Side-chain changes in a minibinder against a bacterial putative restriction endonuclease domain-containing protein

The binder covered a surface near the start of the target chain, where short helices, loops and strands presented a run of hydrophobic side chains bordered by charged ones. The target was a bacterial putative restriction endonuclease domain-containing protein, and the sequence used may be a single domain of it. All structures and binding effects described here were computed with a model rather than measured.

Target sequence: MTSTASEQIRWTTADLELFPDDGKRYEIIDGELFVTRAPHWKHQTACVKVGTQLEIWSNETGLGQVAFAPGIIFNDTDNVIPDVVWVSNQRLSEILDEAGHLIGAPELVIEVLSPGEVQKKRDKQLKLKLYSVQGVQEYWIFDREKETVGIYRRENGVLKLAATLYKEDNLTSSLLPGFSCAVKVCFS

Starting binder, 67 residues: MSEEKKRLLHIARVLLNKGQSEGFKGFDEEDYKYYREIIKDYEENDTPNEVIKDAIKVLLSIMLSQI

Folding the sequences together gives this model.
Amino acid sequence: MTSTASEQIRWTTADLELFPDDGKRYEIIDGELFVTRAPHWKHQTACVKVGTQLEIWSNETGLGQVAFAPGIIFNDTDNVIPDVVWVSNQRLSEILDEAGHLIGAPELVIEVLSPGEVQKKRDKQLKLKLYSVQGVQEYWIFDREKETVGIYRRENGVLKLAATLYKEDNLTSSLLPGFSCAVKVCFS
Amino acid sequence: MSEEKKRLLHIARVLLNKGQSEGFKGFDEEDYKYYREIIKDYEENDTPNEVIKDAIKVLLSIMLSQI
């Protein structure tokens, strides 16, 4: 149900008006369409658990904001909906457009993997490359099957795998001074 | 023809060809012929864009419901 249906069409943001309002997510990466059905309950609870900890920290520090499933329009052929985003207040003022969409890279993007090789390629290859090119500073990939978090950090213009966190580890980031969130809590 | 018209024709053709090869539930040969004729009319005449956009929405809805 993934990108095969659109491989002969290079989809654009303008084409999204042709799609049904059916509760699915439609993402465009380098002109390829990716369609995501309603995610598993535990995909959603992982998003909520990490998002809640980010929201608590953000309110206490006043340094930025977190959003669930925001639309990001990088250009005509790259239009995505990451699971969770954190963005600093200054960066938000630069990339939030008048329609309420992001038009540039937030500092932190979080994806929770869905099962399947197409979805893994999307997040670990295609989105990794896109976020690298667009200037994302950290990219976290949550793997529900392994209960791990892959931490990619921007180094020399490219997001590189910096750590793999396991259930007994805590999520921390230099983007988020004082932030800490137990990995096992995100998967509970 | 305009770039928009070329693009809408391309999208419609790719979707209909995929339906023909993989099968749209509930479509018979007359249904495929009906959409081929809409595409031909849109290409050859000054048919409003809404006509082809409506056809595309139907073809997309069926294809996406089957995936």

The binder used its first and third helices. On helix 1, R7 paired with target D15, while H10, I11 and V14 lay along the target stretch from Q8 to W11. On helix 3, K53 formed a salt bridge with target E17, and I56, L60 and L64 together covered target W11, L18, F19, P20 and Y26. Each step was made on, and compared with, the best design up to that point, called the template. All changes were to binder residues.

Step 1, K57Y on helix 3, was predicted to leave binding about the same. The lysine had only grazed target E17 and L18, and the tyrosine rested against target P20 instead. That new contact brought no clear benefit, so the starting design remained the template.

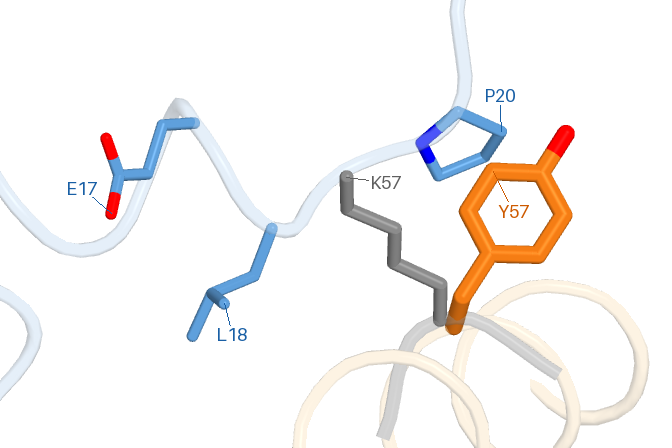
K57Y beside target E17, L18 and P20, with the old side chain in gray, the new one in orange and target residues in blue. In every panel, a dashed line is a polar contact in that particular model; a bond that most other predictions lack is treated as absent in the text.

In step 2, R7V on helix 1 was predicted to be very harmful. The arginine had formed a salt bridge with target D15 and a hydrogen bond to the backbone of target R10. The variant could not be placed reliably on the target, plausibly because a valine side chain can make neither interaction. The change was dropped.

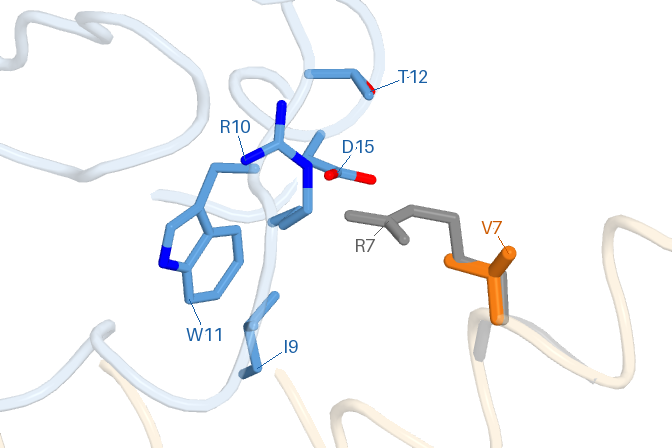
R7V laid onto the earlier design's pose, near target I9, R10, W11, T12 and D15.

Step 3 combined I11M with L60K, and the variant was predicted to bind much more weakly. Binder I11 had sat against target I9 and W11, and binder L60 against target W11, L18 and F19. No dependable arrangement of the new complex emerged. A charged lysine in that hydrophobic patch was a likely cause, but its effect could not be separated from the methionine's. Neither change was kept.

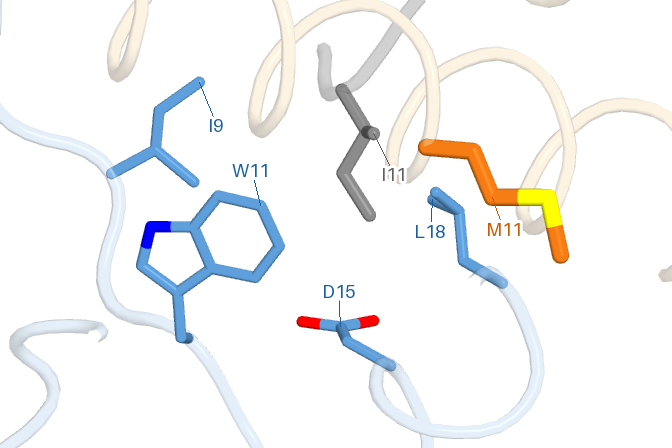
I11M with target I9, W11, D15 and L18.

I56Y and M63D, made together on helix 3 in step 4, were predicted to be strongly harmful. The tyrosine touched target L18 as the isoleucine had, and binder position 63 had no lasting contact before or after, so the contacts did not explain the loss. The ring may have been too bulky, or the aspartate may have unsettled the helix. The template stayed as it was.

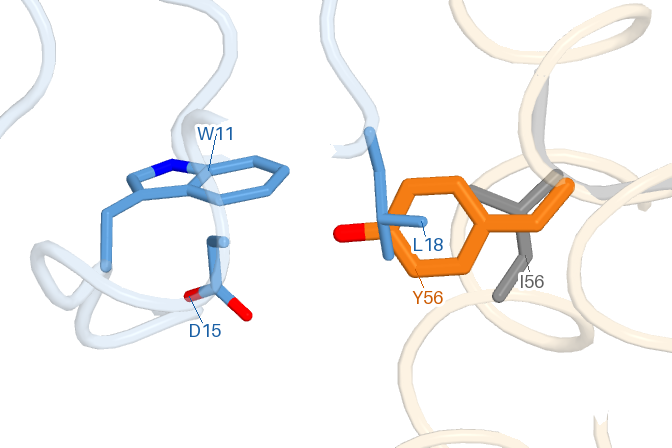
I56Y near target W11, D15 and L18.

Step 5 paired R7L with S65D and was predicted to weaken binding greatly. Leucine could not reproduce the arginine's polar bonds to target R10 and D15, while binder S65 had only brushed target K24. The variant's position on the target was uncertain, and it was set aside. The result fitted a need for a polar group at binder position 7, although the aspartate may have contributed.

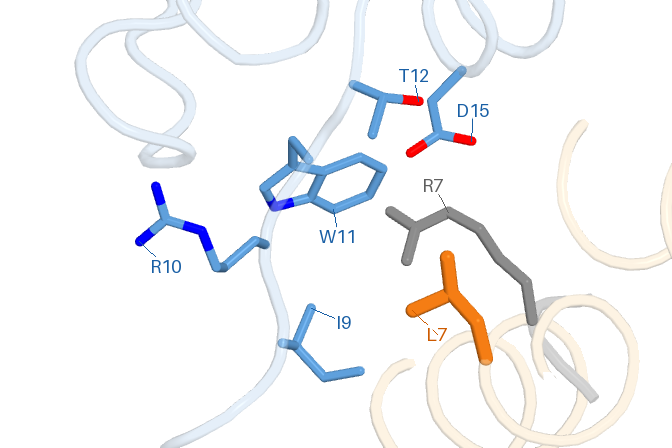
R7L with target I9, R10, W11, T12 and D15.

With L64V in step 6, the binder was predicted to bind more tightly. Near the end of helix 3, valine kept the leucine's contacts with target F19, P20 and Y26, though the backbone hydrogen bond to target K24 was lost. The binder's last residue, I67, gained a contact with target V35. The smaller side chain may have let this end of the binder settle better while still covering the hydrophobic surface. This variant became the template.

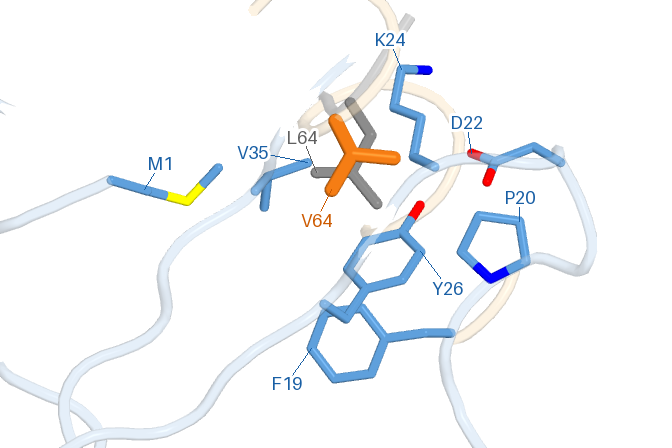
L64V among target F19, P20, K24, Y26 and V35.

Step 7 introduced I56L and I62K on helix 3, a pair predicted to be helpful. Leucine met target L18 just as isoleucine had, and binder position 62 made no consistent contact in either form. Binder V64 recovered the backbone hydrogen bond to target K24, while binder V14 and L15 lost touch with target E7 and I9, respectively. A better fit for leucine or a more suitable polar residue away from the interface could each have accounted for the gain. Both changes were carried forward.

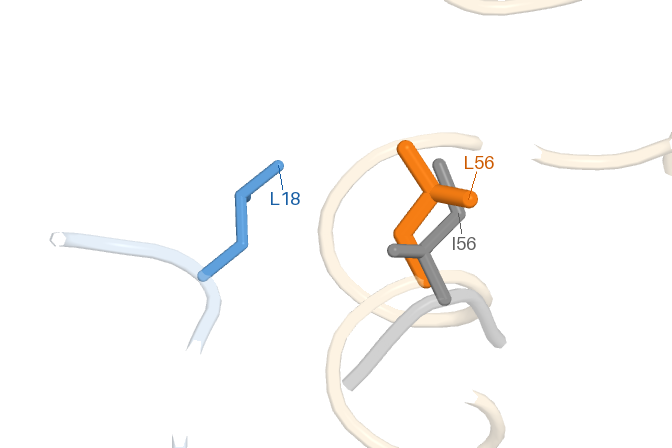
I56L against target L18.

The L56K variant of step 8 was predicted to bind far more weakly. Lysine still reached target L18, but binder K53 lost its salt bridge with target E17, and binder V64 came away from target F19. A charge was probably costly beside the target leucine, and it may also have repelled binder K53, a helical turn away. The template kept L56.

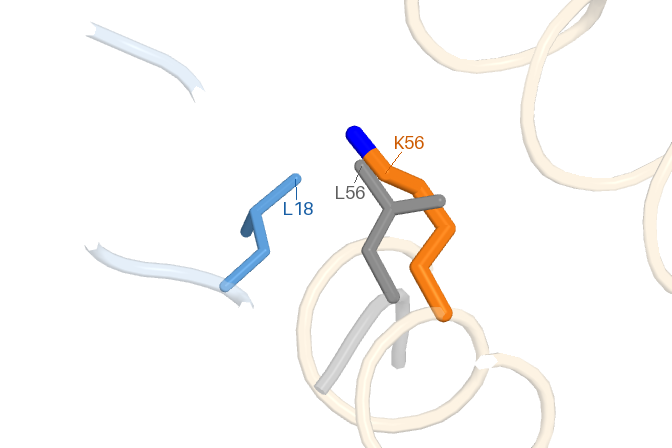
L56K against target L18.

Step 9, R7H, was predicted to be helpful. Histidine gave up the arginine's salt bridge and its bond to the backbone of target R10, but it both hydrogen-bonded to target D15 and lay against it. Further along helix 1, H10 gained a contact with target I9, and V14 with target E7. Set beside the valine and leucine variants, this suggested that target D15 needed a hydrogen-bonding partner more than a salt bridge, and that a compact one seated the helix better. H7 joined the template.

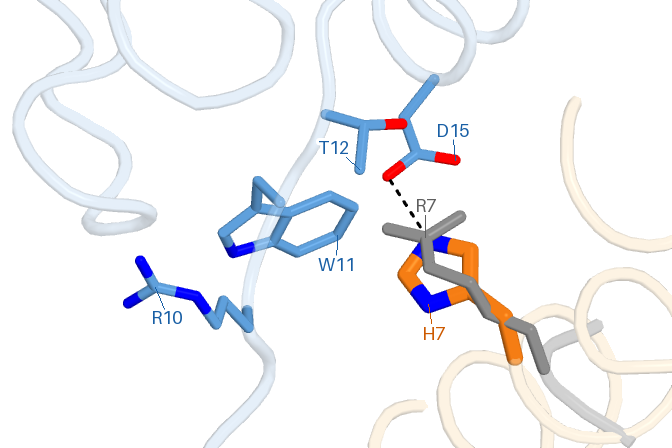
R7H with target R10, W11, T12 and D15.

In step 10, V14Y and V64Q together were predicted to be harmful. The tyrosine kept the contact with target I9 but not E7, and the glutamine retained all of the valine's partners. Elsewhere, binder L60 parted from target W11, and binder I67 from target V35. A polar amide may have suited target F19, P20 and Y26 poorly, but neither change was tested alone, and both were dropped.

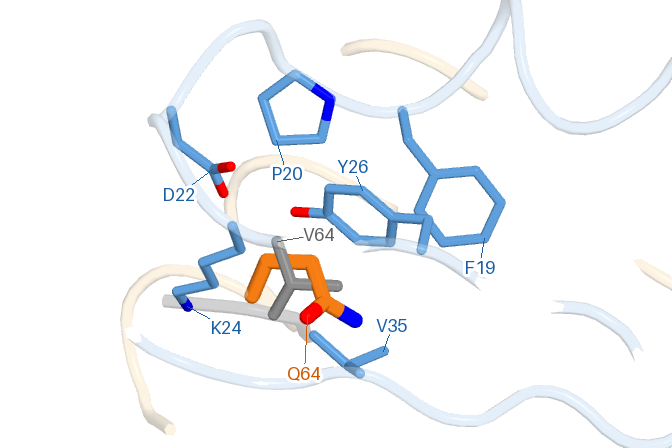
V64Q among target F19, P20, K24, Y26 and V35.

V14T, in step 11, was predicted to be harmless, with no clear gain. Threonine, close to valine in shape, stayed on target I9 and touched target A5 in place of E7. This part of helix 1 apparently tolerated a hydroxyl group. The template kept its valine.

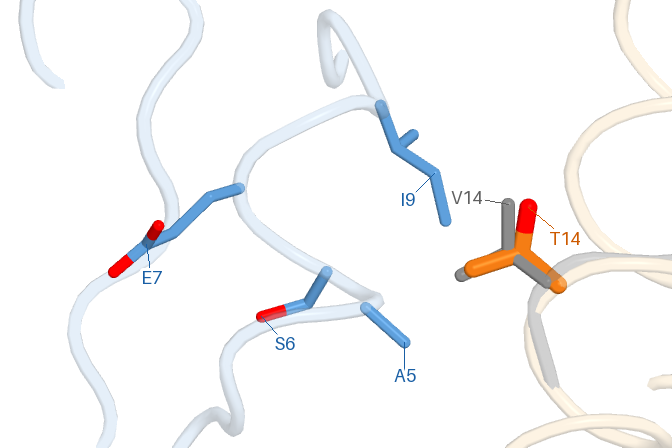
V14T near target A5, S6, E7 and I9.

Step 12 made L60F, and the binder was predicted to bind more weakly. The ring kept target W11 and F19, lost L18 and reached target Y26 and L33, while binder K53 added packing against target E17. However, binder V64 lost its contacts with target F19 and P20 and its backbone bond to target K24. The larger residue seemed to extend its own reach at its neighbour's expense, and the template retained L60.

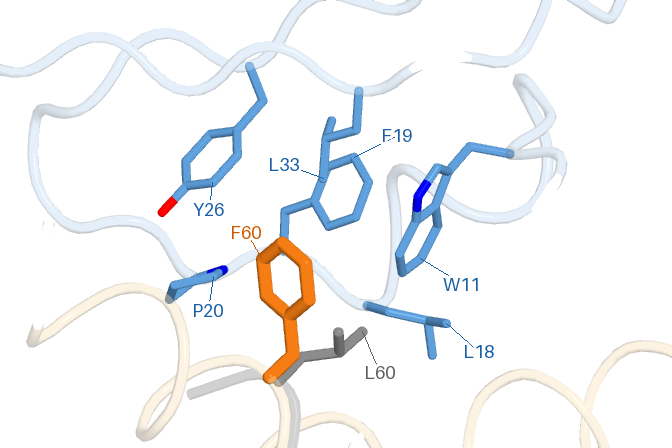
L60F among target W11, L18, F19, P20, Y26 and L33.

Little difference in binding was predicted for H10F in step 13. Histidine had hydrogen-bonded to the backbone of target Q8 and touched target I9, whereas phenylalanine simply lay against both residues. Binder S61 gained a contact with target P20, and binder V14 lost one with target E7. The added packing may have offset the missing hydrogen bond. The change was not adopted.

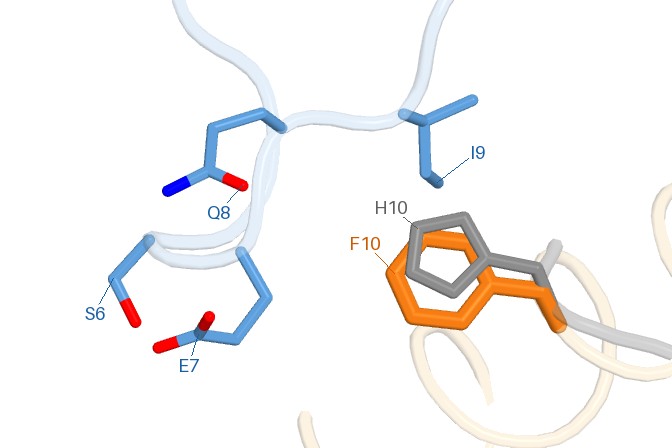
H10F beside target S6, E7, Q8 and I9.

Step 14, I11T, was predicted to be neutral. Threonine preserved the isoleucine's contacts with target I9 and W11, and binder L15 came into contact with target I9, perhaps making up for the smaller side chain. I11 stayed in the template.

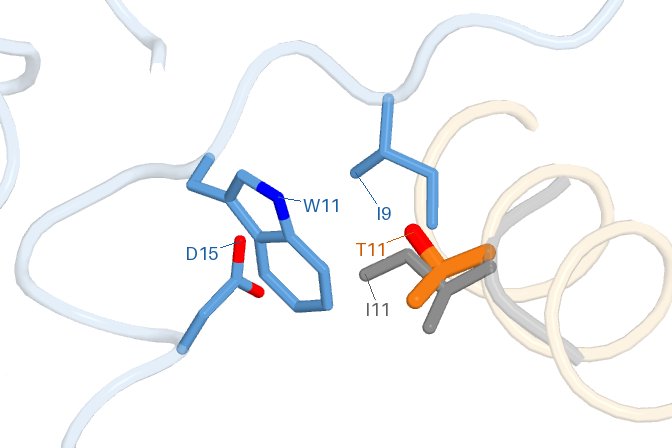
I11T with target I9, W11 and D15.

The V14F variant in step 15 was predicted to bind about as tightly as the template, and did not replace it. Like the tyrosine of step 10, phenylalanine held on to target I9 and lost E7. Tolerance of a ring here pointed toward V64Q as the cause of that earlier loss, though the tyrosine's hydroxyl could not be ruled out.

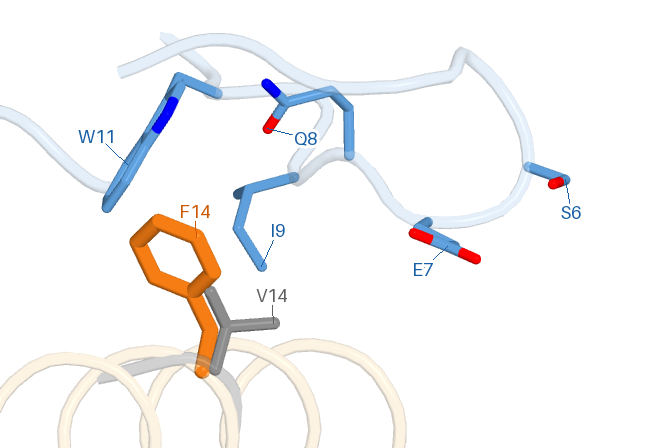
V14F near target S6, E7, Q8, I9 and W11.

In step 16, S61W on helix 3 was predicted to be harmless but of no clear help. Serine had scarcely reached target P20, and tryptophan lay against it. As with K57Y, adding a ring at this proline made little difference, and the template was unchanged.

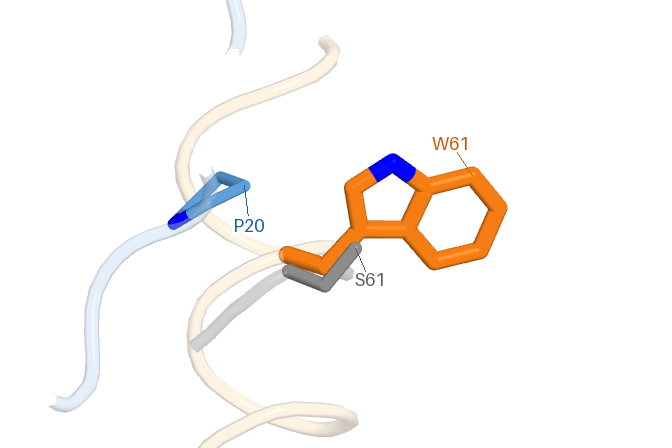
S61W beside target P20.

The best design overall was the template from step 9, carrying R7H, I56L, I62K and L64V. It was predicted to bind much more tightly than the starting design, and its interface was modelled with confidence.

Final binder: MSEEKKHLLHIARVLLNKGQSEGFKGFDEEDYKYYREIIKDYEENDTPNEVIKDALKVLLSKMVSQI

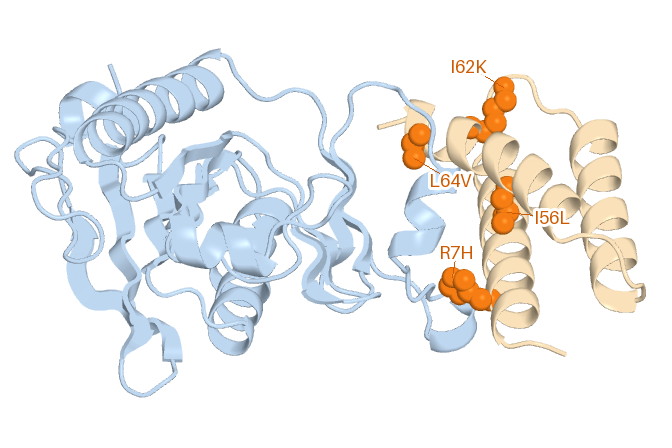
The whole final complex, with the target in pale blue, the binder in pale orange and the side chains that differ from the start as orange spheres.

Taken together, the predictions favored a polar anchor on helix 1 and a row of modestly sized aliphatic side chains on helix 3. Binder position 7 called for a hydrogen-bonding partner for target D15, with histidine ahead of arginine. The best combination on helix 3 placed leucine at 56 against target L18, leucine at 60 against target W11, L18 and F19, and valine at 64 against target F19, P20 and Y26, although the benefit of L56 was not separated from that of K62. Binder K53 paired with target E17 alongside them but was never varied. Binder positions 10, 11 and 14 covered target I9 and accepted some variety, while rings at 57 or 61 added little. The predictions argued against an aliphatic residue at 7, lysine at 56 and phenylalanine at 60. On the weaker evidence of paired changes, they also disfavored tyrosine at 56, lysine at 60 and glutamine at 64.